A nanobody against a glutaredoxin domain from Anaerofustis

The target is a glutaredoxin domain-containing protein from Anaerofustis, possibly a single domain of it: MSFKMYGMNSCIDCINAKKLLKEKNINYELIEITEDTTSMKEFLKLRDNLNEFVKVRQRSTIGVPFFVFDDGKMTFDVDEAIEHYKK

The starting nanobody, numbered sequentially along its chain, is: QVQLQESGGGLVQAGDSLRLSCTTSGSTSSIFATGWFRQAPGEEREFGASILIFDVTLYADSVKGRFTISRDNAKNTVYLQMNSLKAEDTAVYYCAAIDYSSSRRRSRFSYWGQGTQVTVSS

This is the structural model for those sequences.
Amino acid sequence: MSFKMYGMNSCIDCINAKKLLKEKNINYELIEITEDTTSMKEFLKLRDNLNEFVKVRQRSTIGVPFFVFDDGKMTFDVDEAIEHYKK
Amino acid sequence: QVQLQESGGGLVQAGDSLRLSCTTSGSTSSIFATGWFRQAPGEEREFGASILIFDVTLYADSVKGRFTISRDNAKNTVYLQMNSLKAEDTAVYYCAAIDYSSSRRRSRFSYWGQGTQVTVSS
Repeated sequence: MSFKMYGMNSCIDCINAKKLLKEKNINYELIEITEDTTSMKEFLKLRDNLNEFVKVRQRSTIGVPFFVFDDGKMTFDVDEAIEHYKK
Repeated sequence: QVQLQESGGGLVQAGDSLRLSCTTSGSTSSIFATGWFRQAPGEEREFGASILIFDVTLYADSVKGRFTISRDNAKNTVYLQMNSLKAEDTAVYYCAAIDYSSSRRRSRFSYWGQGTQVTVSS
């Protein structure tokens, strides 16, 4: 099972998620949204259009960390992501 | 409501390239994700690649860098470009889709094609 984590280095929840995933020896693709415009645009397409981000848009928060799995599962919660990975 | 038809399989030599096509029909506006899976004889079906809405792509480690998934919305077609083929890529390749319009955002490929055989001779 493969997944992407959208995150940014200055986000404490992203830092904690990365530490937990490394501790559990879980492989994933990190999309650092502040690294380049391609990564930022990929994230913004999701943030601006998905129903999962309605409250993020309303509250003007960034919406990271965000997890997207190869089977279409999406979540903001690293524990939910870990549970889905192990199934 | 969604029908998938694969095409483009065949017999090729190791090192060759091949492009698979998956044409969708029916309620195509409801598709959240299209993916390619493969199954070798006597093995479980394995994930290869998927393309989600807004062209987010994911790849299994075994094909990353060699396979590219893409979409042409005008043709309702998803492609799998397979480069540097190896004998271990021999399998039946299935196109599958996830329905976006379900009452829940389910992470389950619910629609499947019939499969297309890819055979890579060494």

All structures and binding outcomes described here come from computational prediction, and none from measurement.

The first step introduces Y100L+S107G into CDR3 of the starting design, which serves as the template. No effect on affinity is expected. Position 100 has no steady target contact as either tyrosine or leucine. The binder's Ser107 rests against the target's Asp71 and Lys73, whereas glycine only grazes Asp71, and the binder's Ile53 also loses touch with the target's Leu50. These contacts appear dispensable in this combination, and the template is unchanged.

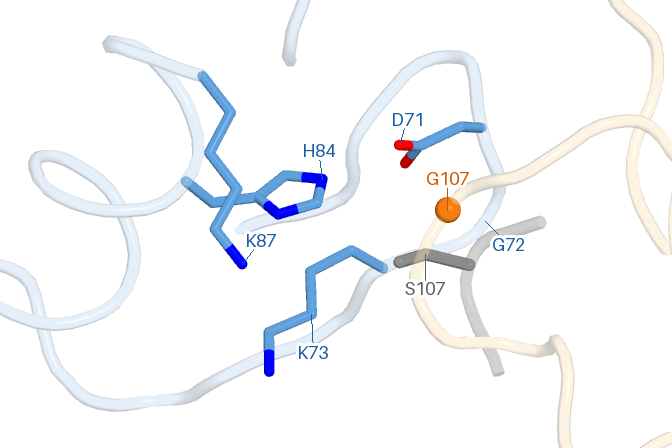
S107G near the target's Asp71, Gly72 and Lys73, with the old side chain gray, the new one orange and target residues blue. Dashes in these pictures mark polar contacts in a single prediction; some don't hold up in repeat predictions, and the text doesn't count them.

Given I53M+Y59S, both in CDR2, the variant is expected to fall short of the template in binding. The template's Ile53 lies against the target's Leu50, and its Tyr59 makes a backbone hydrogen bond to the target's Ser2. The variant has no reliable modelled placement. Since serine keeps the backbone groups needed for that bond, the old contacts offer no clear explanation.

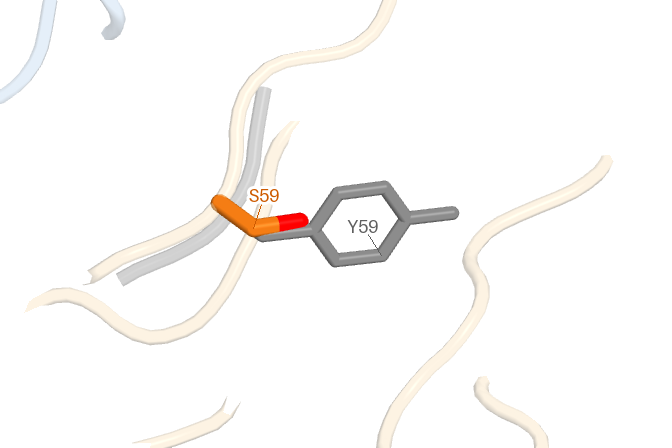
Y59S, with no target residue close enough to be drawn.

In models of the complex, the V56P+F109L variant binds far less favorably than the template. Val56 in CDR2 meets the target's helical Leu46, and Phe109 in CDR3 covers the target's Asp71. The variant finds no convincing binding position. Proline removes an amide hydrogen and restricts the backbone beside the binder's Thr57, which hydrogen-bonds to the target's Lys4; leucine gives up a flat aromatic surface. Either could be responsible.

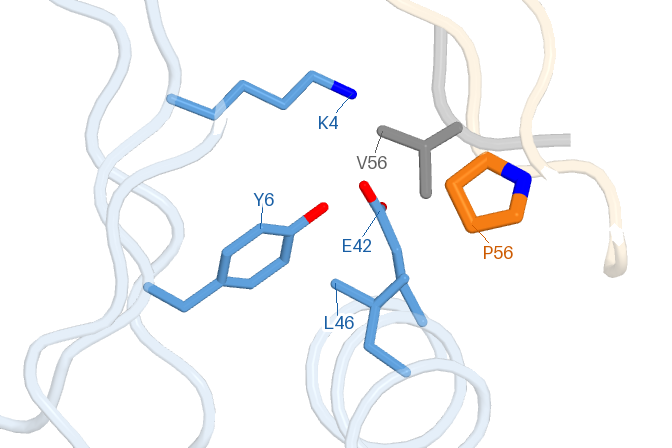
V56P near the target's Lys4, Tyr6, Glu42 and Leu46.

Next comes S50F+Y100I, which is predicted to reduce binding sharply. The variant's placement is uncertain. In the template, Ser50 of CDR2 hydrogen-bonds to the backbone of the target's Asp70, while Tyr100 has no steady partner. Phenylalanine cannot make the serine's bond and needs much more room, so S50F is the likelier cause, although it is not tested alone.

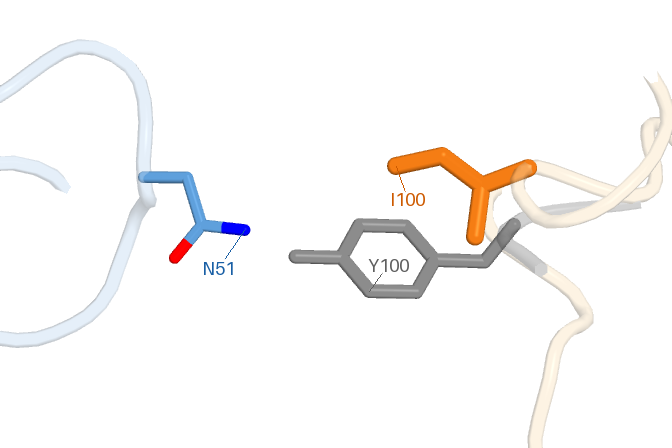
Y100I near the target's Asn51, with the variant superimposed on the template's pose.

The predicted effect of the CDR3 pair S107E+F109H on affinity is detrimental. Both original binder residues touch the target's Asp71, and Ser107 also reaches its Lys73. No dependable complex emerges for the variant. Glutamate might pair with the lysine, but it might equally be repelled by the aspartate, and histidine replaces a nonpolar ring with a more polar one.

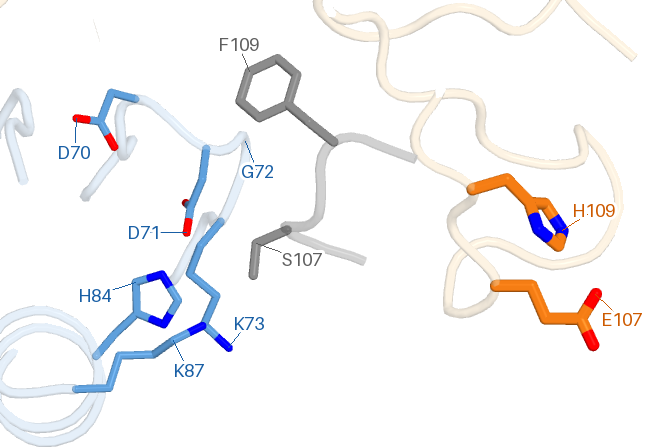
S107E+F109H near the target's Asp70, Asp71 and Lys73, with the variant superimposed on the template's pose.

With R105Q+S107Q, also in CDR3, the variant is expected to bind less well than the template. Position 105 makes no steady contact before or after. Gln107 keeps the contact with the target's Lys73 but leaves Asp71, and in CDR2 the binder's Phe54 loses the target's Leu46. The interface thins in two places, which may account for the decline.

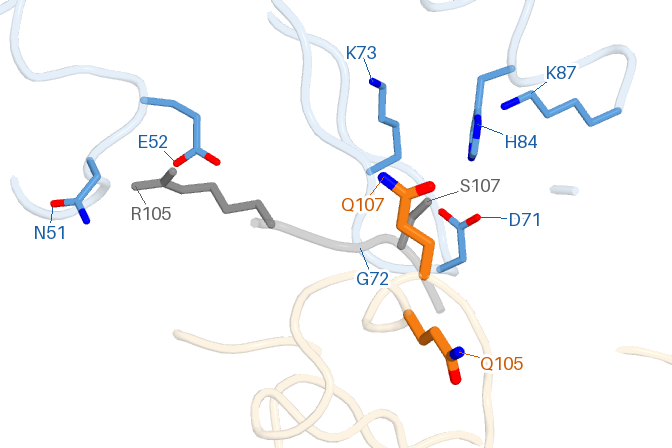
R105Q+S107Q with the target's Asn51, Glu52, Asp71 and Lys73.

When modelled with the target, the F54Q+S107Y variant binds much less favorably than the template, and its position cannot be established. The template's Phe54 lies across the target's Leu46, Asn49 and Leu50, at the end of a helix. Polar glutamine is probably a poor cover for the two leucines, though a bulky tyrosine in place of Ser107, beside the target's Asp71 and Lys73, may contribute too.

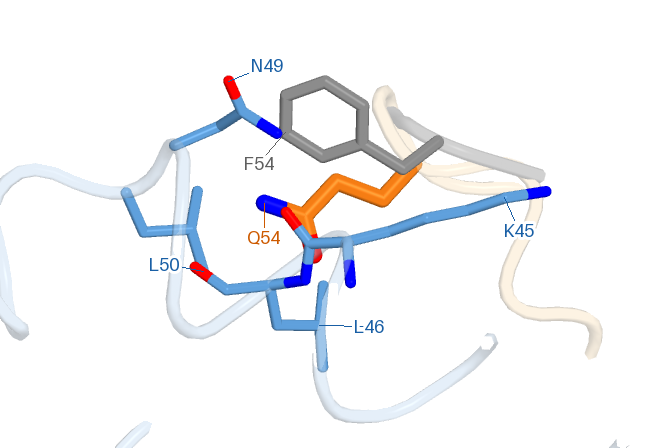
F54Q near the target's Lys45, Leu46, Asn49 and Leu50, with the variant superimposed on the template's pose.

The following step, V56I+S103A, is predicted to enhance binding. Where the binder's Val56 touches only the target's Leu46, isoleucine reaches Glu42 as well, extending along the helix while remaining branched and nonpolar. Position 103 in CDR3 has no steady contact in either form, so Ile56 is the more plausible source of the gain. The improvement comes despite lost contacts between the binder's Ile53 and the target's Leu50, and the binder's Phe54 and the target's Leu46. This variant becomes the template.

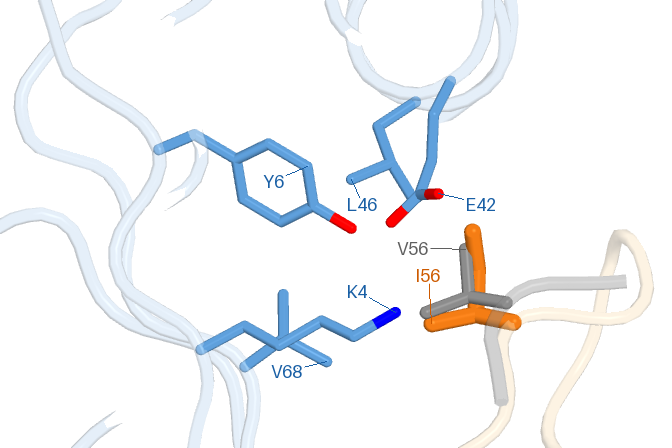
V56I among the target's Lys4, Tyr6, Glu42, Leu46 and Val68.

For F54V+I98V, the expected effect on affinity is unfavorable. The template's Phe54 now spans the target's Lys45, Asn49 and Leu50, but valine reaches only Leu50, suggesting that this patch needs a broad side chain. In CDR3, Val98 sits more firmly against the target's Asp71 than Ile98 does. The backbone hydrogen bond from the binder's Tyr59 to the target's Ser2 disappears, and the mutations are not kept.

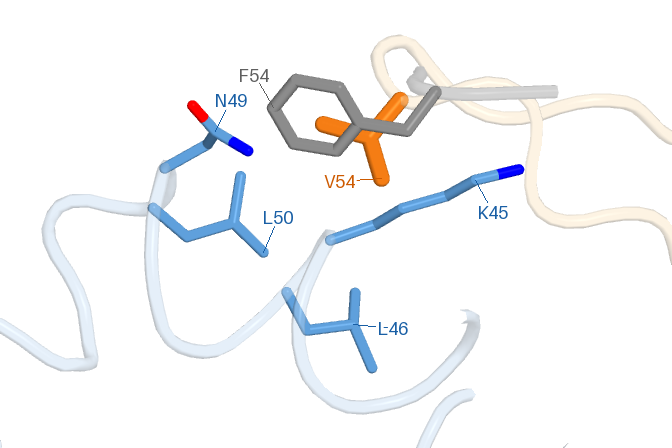
F54V near the target's Lys45, Leu46, Asn49 and Leu50.

Given L52M+T57I in CDR2, the variant is expected to fall far short of the template in binding, and it has no trustworthy placement. The template's Leu52 rests on the target's Gly72, and its Thr57 makes the backbone hydrogen bond to the target's Lys4. Isoleucine could in principle keep that bond, and methionine is nonpolar like leucine, so the contacts leave so large a loss unexplained.

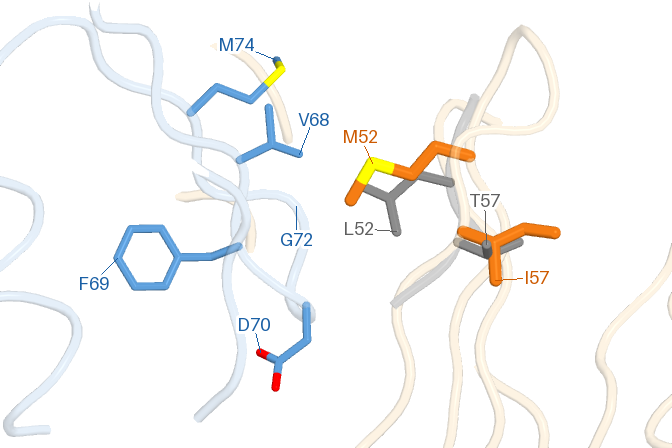
L52M+T57I with the target's Val68, Phe69, Asp70, Gly72 and Met74.

In the computed complex, the L58F+S107H variant binds more favorably than the template. Leu58 in CDR2 touches the target's Phe3, Lys4, Phe69 and Asp70; phenylalanine keeps these and adds Ser2 and Val68, apparently fitting better across the two strands. Ser107 by now only brushes the target's Asp71, Lys73 and His84, whereas histidine settles against Gly72 and Lys73. The binder's Phe54 regains the target's Leu46 and its Ile56 reaches Lys4, although its Tyr59 loses the bond to Ser2. Both mutations may contribute, and both enter the template.

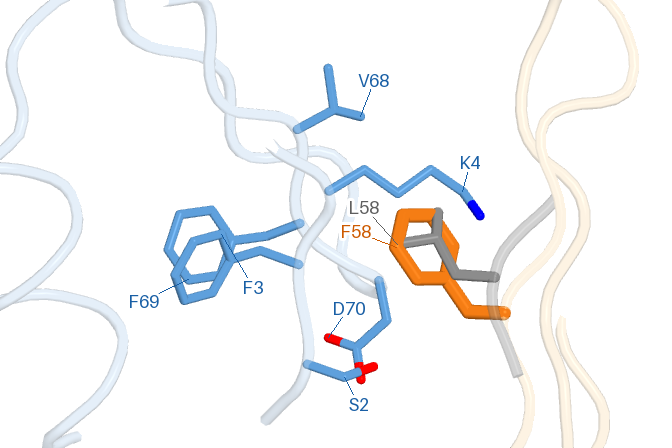
L58F against the target's Ser2, Phe3, Lys4, Val68, Phe69 and Asp70.

The pair F58S+Y100R is predicted to weaken binding greatly. No well-defined complex is obtained. Serine is too small to replace the binder's Phe58 across the target's Ser2 to Lys4 and Val68 to Asp70. Because the template's Tyr100 has no steady contact, losing the ring at position 58 is the simpler explanation, though the added charge could also matter.

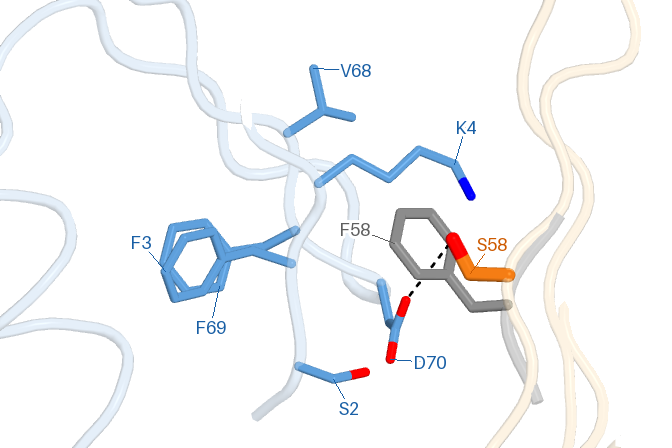
F58S near the target's Phe3, Lys4, Val68 and Phe69.

The computed effect of S50P+I56G on affinity is strongly detrimental, and the variant's position is unresolved. Proline removes the binder's Ser50 hydroxyl, and probably with it the hydrogen bond to the backbone of the target's Asp70. Glycine removes the side chain with which Ile56 meets the target's Lys4, Glu42 and Leu46. Both could also disturb the shape of CDR2.

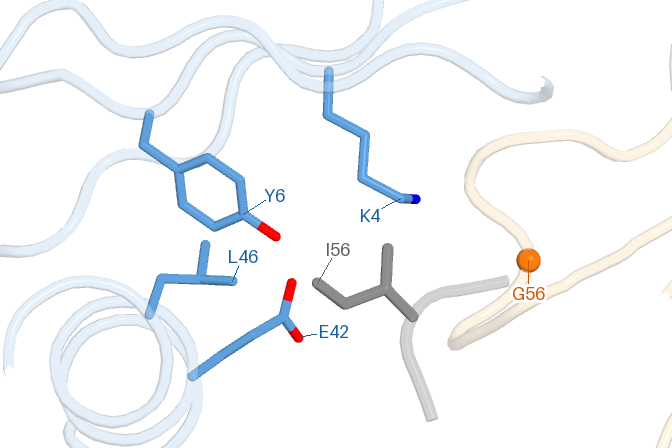
I56G near the target's Lys4, Tyr6, Glu42 and Leu46, with the variant superimposed on the template's pose.

With F58Y+I98H, the variant is expected to bind far more weakly than the template. The binder's Tyr58 gains a hydrogen bond to the backbone of the target's Val68 but loses the phenylalanine's packing against Val68 and Ser2. His98 only skims the target's Asp71, which Ile98 contacts in this template. A new hydrogen bond need not pay for itself: burying a hydroxyl costs it its water and may displace the ring.

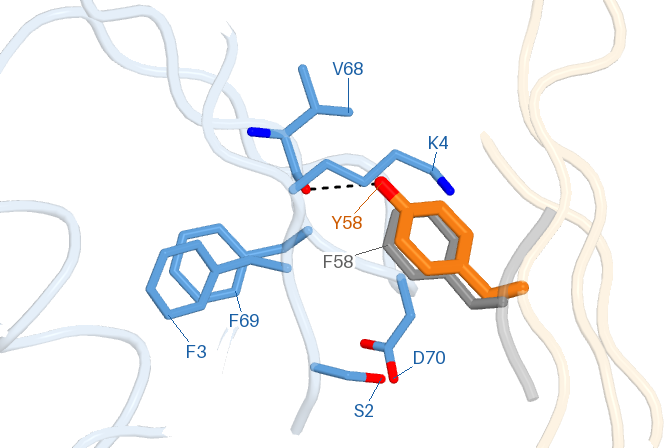
F58Y near the target's Ser2, Phe3, Lys4, Val68, Phe69 and Asp70.

Modelled against the target, the L52V+I98L variant binds less favorably than the template. The binder's Val52 retains the leucine's contact with the target's Gly72. Leu98 makes only marginal contact with the target's Asp71, while Ala33 in CDR1 comes to rest against that residue. These modest shifts do not clearly explain the loss.

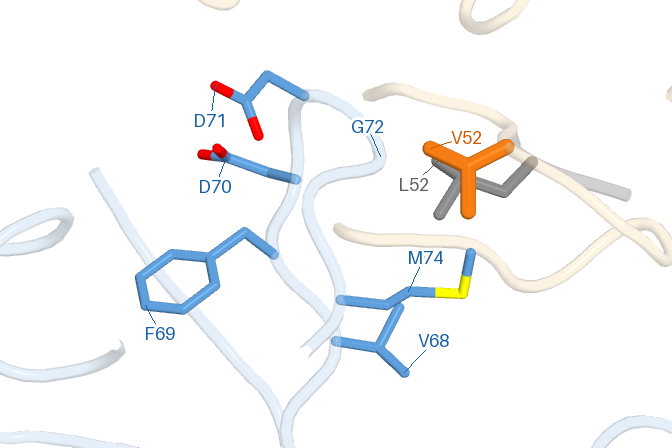
L52V near the target's Val68, Asp70, Gly72 and Met74.

Another step combines A33V+I98V, with a prediction of stronger binding. The template's Ala33 has no steady contact, but valine reaches the target's Asp71, while the shorter Val98 now only grazes it. The binder's Tyr100 also gains a hydrogen bond to the Asp71 backbone. Enlarging one side chain and trimming the other may seat this target loop better. I98V earlier accompanied a predicted loss with F54V, so its own contribution is uncertain. Both mutations are carried forward.

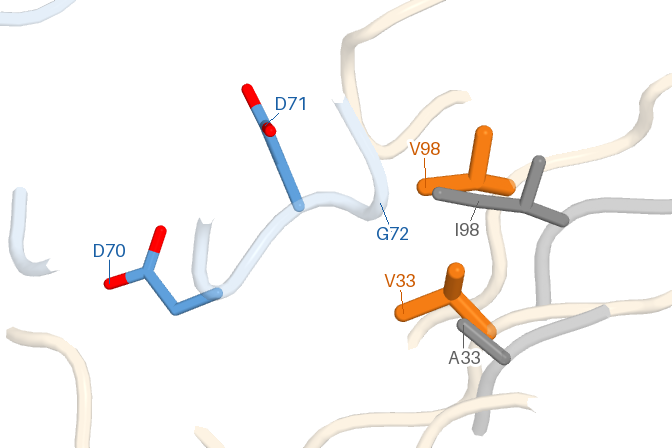
A33V+I98V beside the target's Asp70, Asp71 and Gly72.

The expected effect of L52F+F58Y on affinity is severely unfavorable. The binder's Phe52 adds the target's Val68 and Met74 to the leucine's contact with Gly72. Tyr58 again hydrogen-bonds to the backbone of Val68, this time keeping its packing there, but leaves Ser2; the binder's Tyr100 loses its bond to the target's Asp71. Added contacts thus do not ensure a better fit. Both Tyr58 variants fare badly, which casts suspicion on the hydroxyl, although each carries a second mutation.

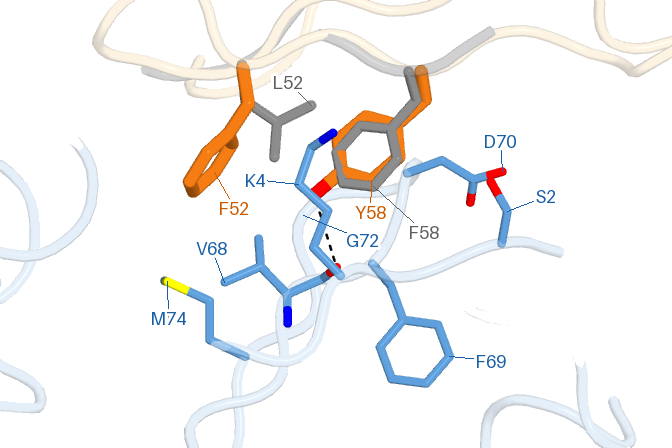
L52F+F58Y with the target's Ser2, Lys4, Val68, Gly72 and Met74.

Given R106E+H107G in CDR3, the variant is expected to surpass the template in binding. The binder's Arg106 has no steady contact, whereas glutamate forms a salt bridge with the target's terminal Lys87. Gly107 gives up the histidine's contact with the target's Lys73 and only brushes Asp71, and the Tyr100 hydrogen bond to Asp71 is lost. The charge reversal is the likely benefit, though glycine may give the loop the freedom to reach the lysine. Both mutations are kept.

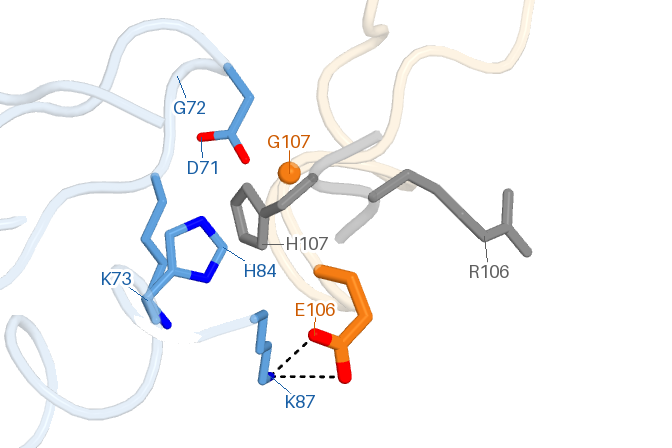
R106E+H107G near the target's Asp71, Lys73, His84 and Lys87.

This variant is the best overall, with a confidently modelled interface and predicted binding far better than that of the starting design. It carries A33V+V56I+L58F+I98V+S103A+R106E+S107G, and its sequence is: QVQLQESGGGLVQAGDSLRLSCTTSGSTSSIFVTGWFRQAPGEEREFGASILIFDITFYADSVKGRFTISRDNAKNTVYLQMNSLKAEDTAVYYCAAVDYSSARREGRFSYWGQGTQVTVSS

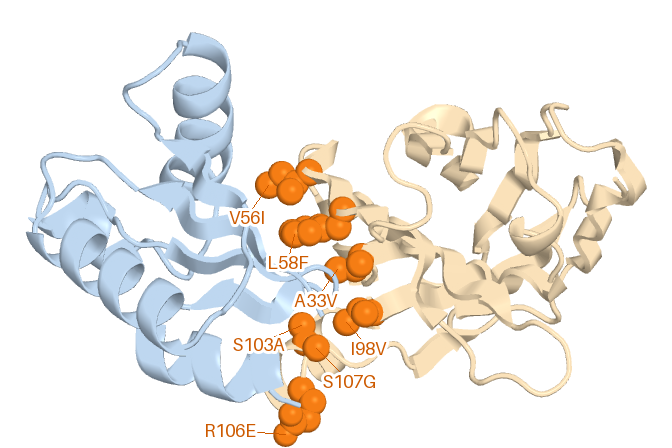
The whole final complex, with the target pale blue, the binder pale orange and side chains that differ from the start as orange spheres.

Since every step changes two residues, preferences at single positions remain inferences. The predictions favor an interface carried mainly by CDR2. The binder's position 58 suits phenylalanine, spread over the target's Ser2 to Lys4 and Val68 to Asp70. Position 56 suits isoleucine, between the target's Lys4, Glu42 and Leu46, and position 54 a broad aromatic ring over Lys45, Leu46, Asn49 and Leu50. Small, polar Ser50 bonds to the backbone of the target's Asp70, and the backbone of Thr57 bonds to its Lys4.

Around the target's Asp70 to Gly72 loop, the favored binder keeps Phe32, Leu52, Phe109 and the framework's Phe47, and pairs valines at 33 and 98. In CDR3, the predictions favor an acidic residue at 106 facing the target's Lys87, with glycine beside it. They argue against proline or bulk at 50, proline or glycine at 56, a small or polar side chain at 54, serine or tyrosine at 58, and replacing Leu52 or Phe109.